# Nanobody variants against a phage tail assembly chaperone

The target was the phage tail assembly chaperone protein (E, or 41 or 14) from Methanosarcinaceae.

Target sequence: MSSDIMKDFDTIAPVKRVARIGGEEVDVSVFSTRATLKLIDMTDSPEKIQNLENGKNIESFVEVVATACRRSNPKITADWLMDNVDMFTLVEFSKFVLEPIILKLEEIKPAEDSEKNCQ

Starting nanobody, numbered sequentially: QWQLVESGGGLVQAGGSLRLSCTASGFTVSNYDMGWYRQTAGNEREWVAFIRRNGSIEYADSVKGRFTISRDNAKNTVYLQMNSLKPEDTAVYYCAARRPYSVLDMHWGQGTPVTVSS

Folding the sequences together gives this model.
Amino acid sequence: MSSDIMKDFDTIAPVKRVARIGGEEVDVSVFSTRATLKLIDMTDSPEKIQNLENGKNIESFVEVVATACRRSNPKITADWLMDNVDMFTLVEFSKFVLEPIILKLEEIKPAEDSEKNCQ
Amino acid sequence: QWQLVESGGGLVQAGGSLRLSCTASGFTVSNYDMGWYRQTAGNEREWVAFIRRNGSIEYADSVKGRFTISRDNAKNTVYLQMNSLKPEDTAVYYCAARRPYSVLDMHWGQGTPVTVSS
């Protein structure tokens, strides 16, 4: 192995995904590792999901969405979204932003437990 | 399109058992995280039991050892076996389906009431 092996990971072009929200433009074509890890952490237990369903820790959820926006438009913070975008618009925007990474995470198939091996 | 229908609720004496069923239509339960929640009047809905798409299972501390969640993929149905019932288990029980990693795509059944008398 030498320095003459190079793979250019920047040649993969994502589908362009651009939104306008609150008068701002944001490109969410690339979902950052930081946003992905925050999403995983927020959804890794039924208790965390229950809190969001009961209206608790909503700001933490909006922070995941804002983290996904940060690469393109750092003006779009969690506070900015909470202050400048009505709740129903924010829900629809969040769905737009998060769907591609949810789909990718769903494609990852976990290893099966030992019971599977009895066949 | 998507529908979850709970059944099996009713009135039971303390120490008794009930089995709740949740049958799905419009989607396949084995592709989703499935759960049972319960709610008493004037209180927040609380999580009870959860079975992930990958088959891993979690229970709320208040029901561990007494309740068992299971899944029958051939019947597209999730069950909650409730044993050693207590009056504190009295609630409306809801089945829910969620895509893994999603908090915005929660689907709920209409609920089935359970009453545990002393």

All structures and binding outcomes here are predictions from modeled interfaces, not measurements.

## Round 1: Phe50→Trp + Tyr101→Leu

This pair greatly underperformed the starting design in silico, so the start remained the reference. Binder Phe50, in CDR2, had rested on target Pro46, and Tyr101, in CDR3, on target Ile40 and Leu105. The variant could not be placed reliably, and the two effects could not be separated.

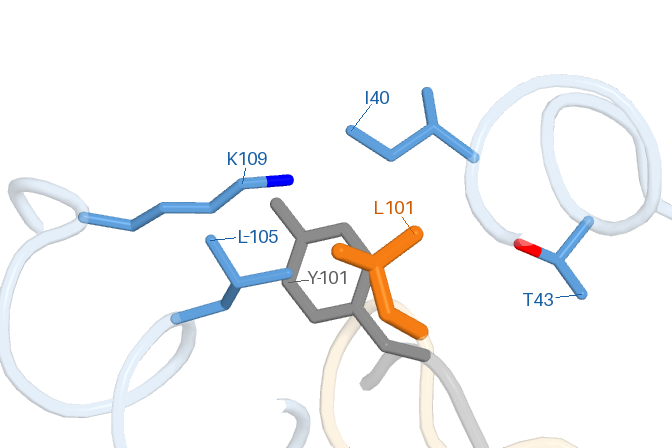
Tyr101→Leu, with the old side chain gray, the new one orange, and target Ile40, Thr43, Leu105 and Lys109 blue. Only one of the repeated predictions is pictured each time, with dashes for its possible hydrogen bonds; only those that persist from model to model count as bonds in the text.

## Round 2: Val103→Thr

The change was predicted to weaken binding and was dropped. Val103, in CDR3, had sat against target Leu52 and Phe61. No dependable complex emerged, but threonine has nearly the shape of valine, suggesting that its hydroxyl suited this hydrophobic patch poorly.

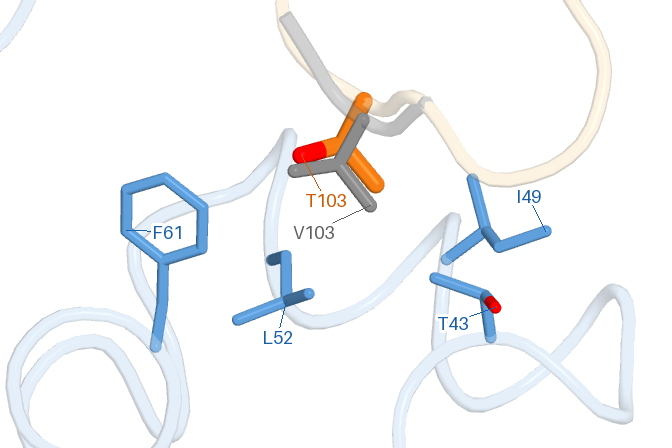
Val103→Thr with target Thr43, Ile49, Leu52 and Phe61.

## Round 3: Asn54→Ser

The predicted effect was positive, and this variant became the reference. Both asparagine and the smaller serine at this CDR2 position touched target Pro110, so the contacts did not explain the gain.

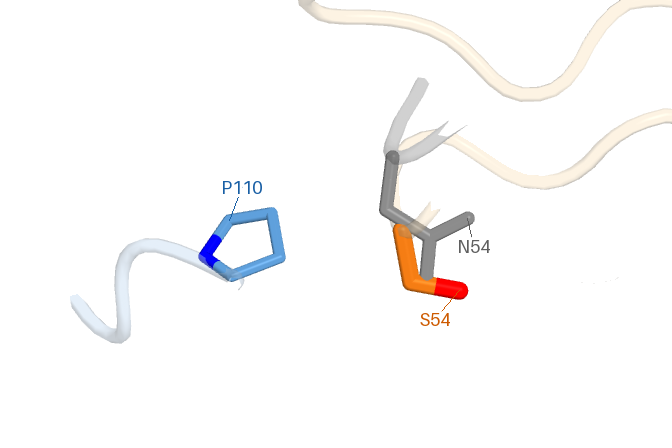
Asn54→Ser beside target Pro110.

## Round 4: Ser54→Lys + Leu104→Val

By the model, this variant was less likely to bind, and it was set aside. Binder Ser54 had met target Pro110, while Leu104, in CDR3, had lain against target Phe61, Ser94 and Lys95. The new binding geometry was uncertain. Valine's shorter reach or lysine's length and charge could have been responsible.

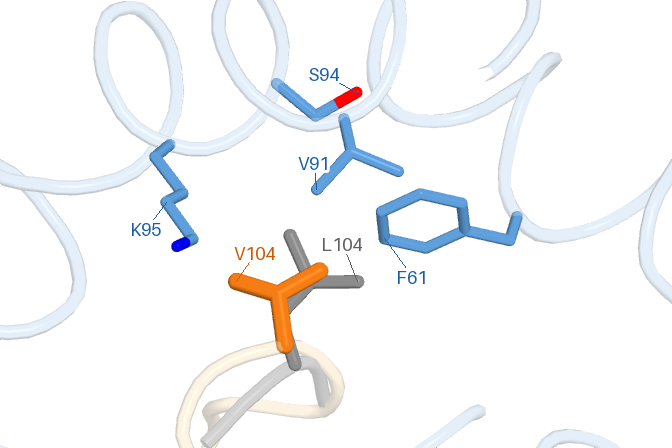
Leu104→Val with target Phe61, Val91, Ser94 and Lys95.

## Round 5: Tyr101→Trp

Tryptophan was expected to reduce affinity sharply, so tyrosine stayed. Tyr101 had fitted against target Ile40 and Leu105, whereas the variant had no convincing placement. The larger double ring may not have fitted between these helical residues.

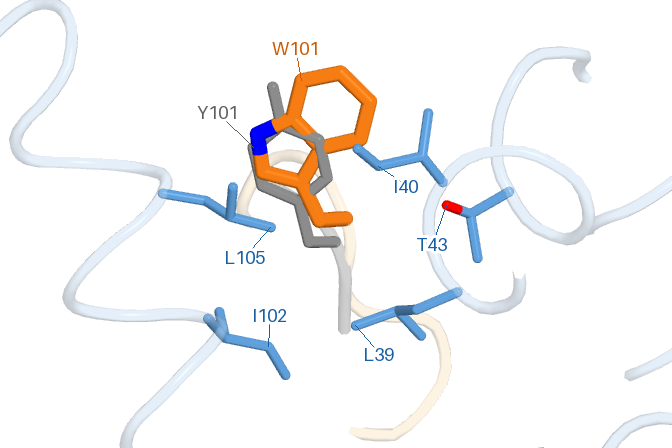
Tyr101→Trp among target Leu39, Ile40, Thr43, Ile102 and Leu105.

## Round 6: Pro100→His

The predicted effect was strongly negative, and the reference stood. Binder Pro100 had only grazed target Ile102 and Glu106, too little to explain the loss, and histidine gave no trustworthy complex. Proline restricts the backbone, so it may have held CDR3 in a shape that presented its neighbors to the target.

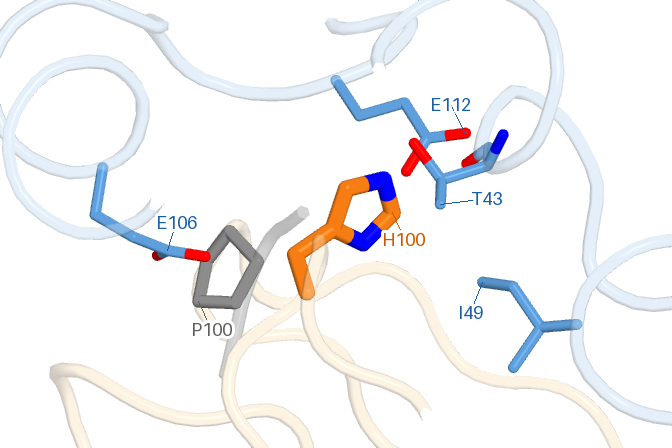
Pro100→His near target Thr43, Ile49, Glu106 and Glu112.

## Round 7: Val103→Asn

Asparagine made binding far less likely, by the model, and was not kept. In the reference, valine had contacted target Ile49, Leu52 and Phe61, but the variant's position was unresolved. As with threonine, a polar group probably could not recover the cost of shedding water among nonpolar side chains.

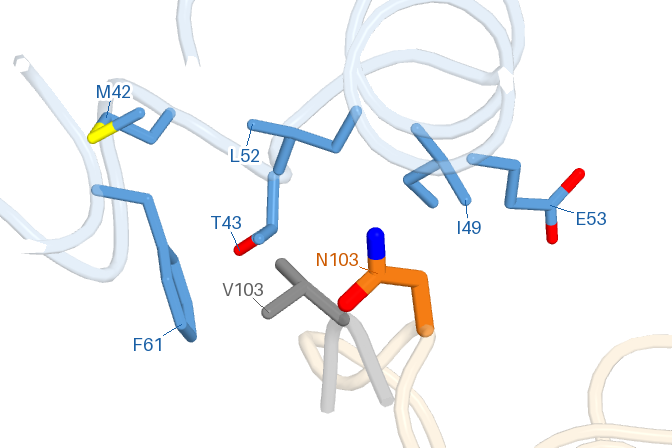
Val103→Asn with target Ile49, Leu52, Glu53 and Phe61.

## Round 8: Met106→Val

This variant outperformed the reference in silico and replaced it. Met106, in CDR3, had leaned on target Glu53, which valine hardly reached. Binder Arg98 gained a salt bridge to that glutamate, and binder Arg99 settled against target Ile102 and Glu106, although binder Asp105 lost its salt bridge to target Lys95. The shorter side chain may have helped by leaving Glu53 accessible to Arg98.

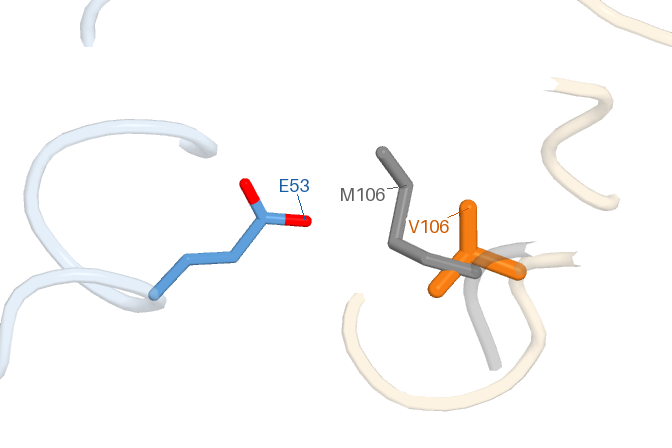
Met106→Val beside target Glu53.

## Round 9: Tyr101→Leu

On its own, this change was predicted to weaken binding greatly and was discarded. Tyrosine's packing against target Ile40 and Leu105 gave way to an uncertain complex. Hydrophobicity alone was apparently insufficient here, and this change could have accounted for the loss in round 1.

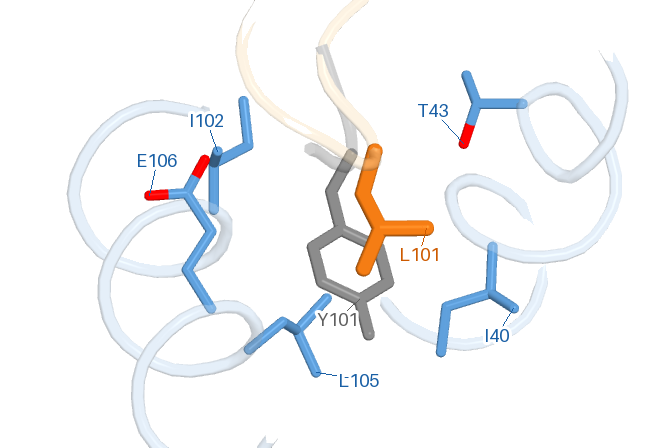
Tyr101→Leu among target Ile40, Thr43, Ile102 and Leu105.

## Round 10: Val103→Tyr

Tyrosine underperformed in silico, so valine was retained. Both residues contacted target Leu52 and Phe61, and the variant even lost a close approach of like charges between binder Asp105 and target Glu99. The contacts did not explain the decline, though the site may prefer a compact, wholly nonpolar group.

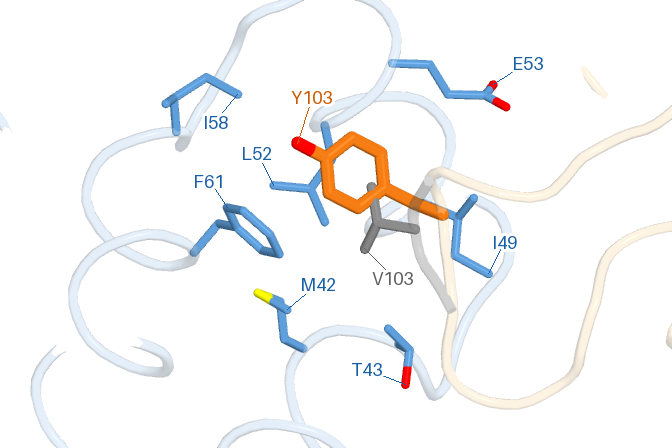
Val103→Tyr with target Met42, Ile49, Leu52, Ile58 and Phe61.

## Round 11: Phe50→Ile + Leu104→Phe

Together these changes were expected to enhance affinity, and both entered the reference. Binder Ile50 kept the contact with target Pro46. Binder Leu104 had been touching target Phe61 and Lys95, and phenylalanine extended this to Val91 and Ser94. Binder Arg52 also gained a salt bridge to target Asp44. Fuller coverage by the broad ring was a plausible contributor, but neither change was tested alone.

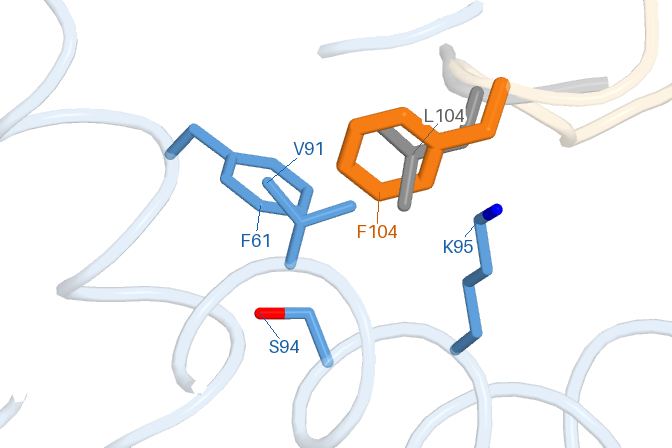
Leu104→Phe with target Phe61, Val91, Ser94 and Lys95.

## Round 12: Tyr101→His + Phe104→Leu

The pair had a large negative predicted effect and was rejected. Binder His101 kept target Ile40 and Leu105 and added a hydrogen bond to Thr43, but lost Ile102. Binder Leu104 no longer reached target Val91. The salt bridge from binder Arg52 to target Asp44 also disappeared, as did the packing of binder Arg99 against target Glu106. The new hydrogen bond apparently could not offset these losses.

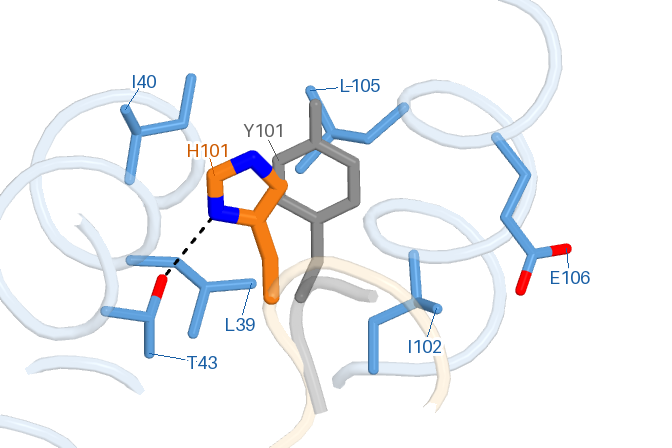
Tyr101→His among target Ile40, Thr43, Ile102 and Leu105.

## Round 13: Arg98→Tyr + Phe104→Gln

The model made this variant much less likely to bind, leaving the reference unchanged. Arg98, in CDR3, had paired with target Glu53, and binder Phe104 had covered target Phe61, Val91, Ser94 and Lys95. No reliable arrangement was found. Removing the charge, replacing the ring with a polar amide, or both could have caused the drop.

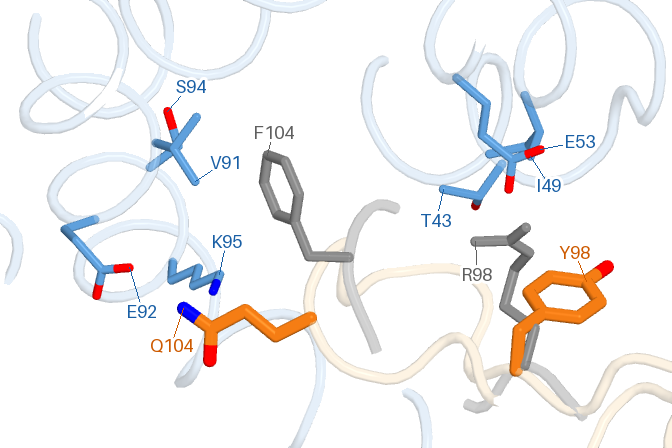
Arg98→Tyr + Phe104→Gln laid onto the reference's pose, with target Glu53, Val91, Ser94 and Lys95.

## Round 14: Arg98→Lys + Phe104→Leu

These changes were predicted to weaken binding substantially, and neither was kept. Binder Lys98 lay against target Ile49 instead of pairing with Glu53, while binder Leu104 held target Phe61 and Lys95 but lost Val91 and Ser94. Binder Val103 picked up target Met42 and Ile49, and binder Arg99 lost target Ile102. Keeping a positive charge did not preserve the salt bridge here, though its share of the decline was unknown.

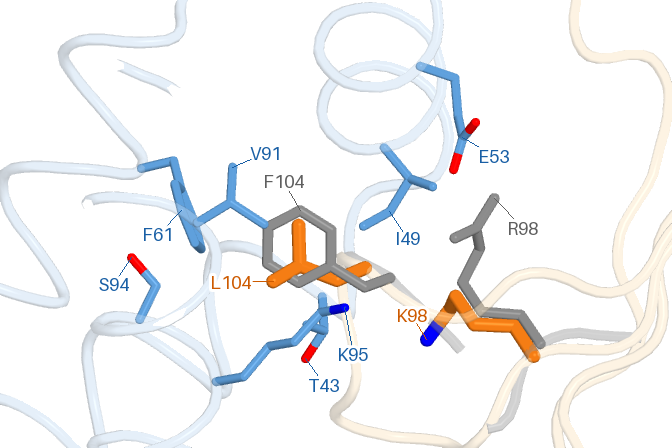
Arg98→Lys + Phe104→Leu with target Ile49, Glu53, Phe61 and Lys95.

## Round 15: Arg98→Met + Tyr101→Phe

In silico, this variant underperformed by a wide margin and was dropped. Methionine removed the charge that had paired with target Glu53, and phenylalanine removed the hydroxyl from the ring lying on target Ile40, Ile102 and Leu105. Without a credible complex or a separate test, the hydroxyl's importance remained open.

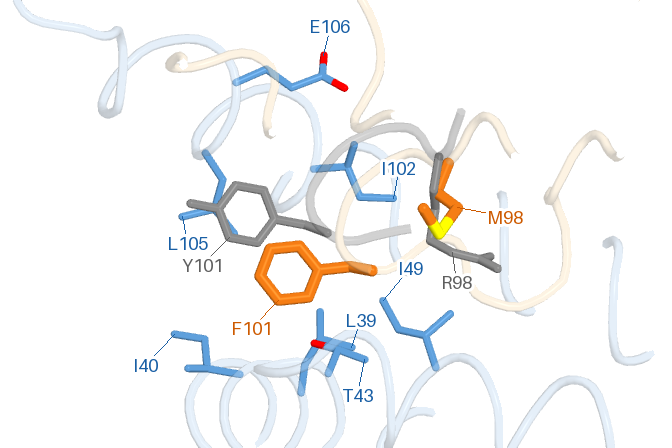
Arg98→Met + Tyr101→Phe with target Ile40, Ile49, Ile102 and Leu105.

## Round 16: Arg98→Ile

This single change was expected to reduce affinity greatly, so arginine stayed. Isoleucine traded the salt bridge with target Glu53 for contact with target Ile49. The nanobody shifted, and its Arg52 lost the salt bridge to target Asp44. Arg98 therefore seemed to help set the orientation of the wider interface.

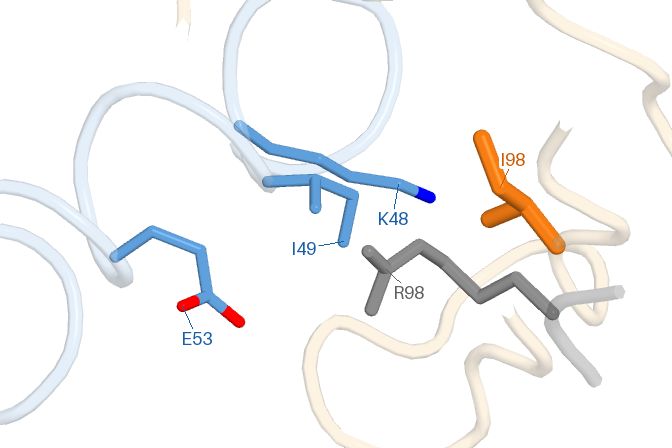
Arg98→Ile near target Lys48, Ile49 and Glu53.

## Phe50→Ile + Asn54→Ser + Leu104→Phe + Met106→Val

The best design was the round 11 variant, which carried these four changes. It far outperformed the start in silico, and its interface was modeled with confidence.

Final sequence: QWQLVESGGGLVQAGGSLRLSCTASGFTVSNYDMGWYRQTAGNEREWVAIIRRSGSIEYADSVKGRFTISRDNAKNTVYLQMNSLKPEDTAVYYCAARRPYSVFDVHWGQGTPVTVSS

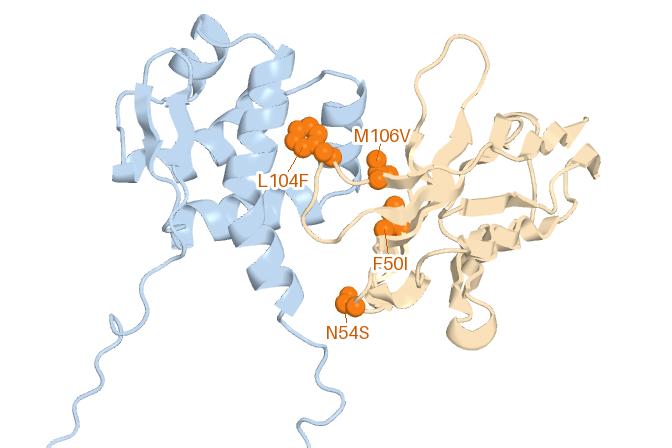
The final complex, with the target pale blue, the binder pale orange and side chains differing from the start as orange spheres.

## What this target wants from a binder

The predictions favored a CDR3 that laid nonpolar surface on the target's helices. That meant tyrosine at binder position 101 against target Ile40, Ile102 and Leu105, and compact valine at 103 against target Leu52 and Phe61. Phenylalanine at 104 covered target Phe61, Val91, Ser94 and Lys95, although its support came only from paired changes. Binder Pro100 probably maintained the loop's shape.

Around this core, the favored design matched arginines to acidic residues: binder Arg98 to target Glu53, Arg99 to target Glu99 and Glu106, and Arg52 to target Asp44. Of these, only Arg98 was varied. Smaller side chains were preferred at binder positions 54 (serine) and 106 (valine), and isoleucine at 50 sufficed to cover target Pro46. Untested contacts included framework Glu44 with target Lys56, framework Trp47 with target Pro46, Glu47 and Gln50, and binder Arg53 with target Glu106.

In the binder, the predictions argued against leucine or tryptophan at 101, polar or bulky residues at 103, histidine in place of Pro100, and giving up the arginine at 98.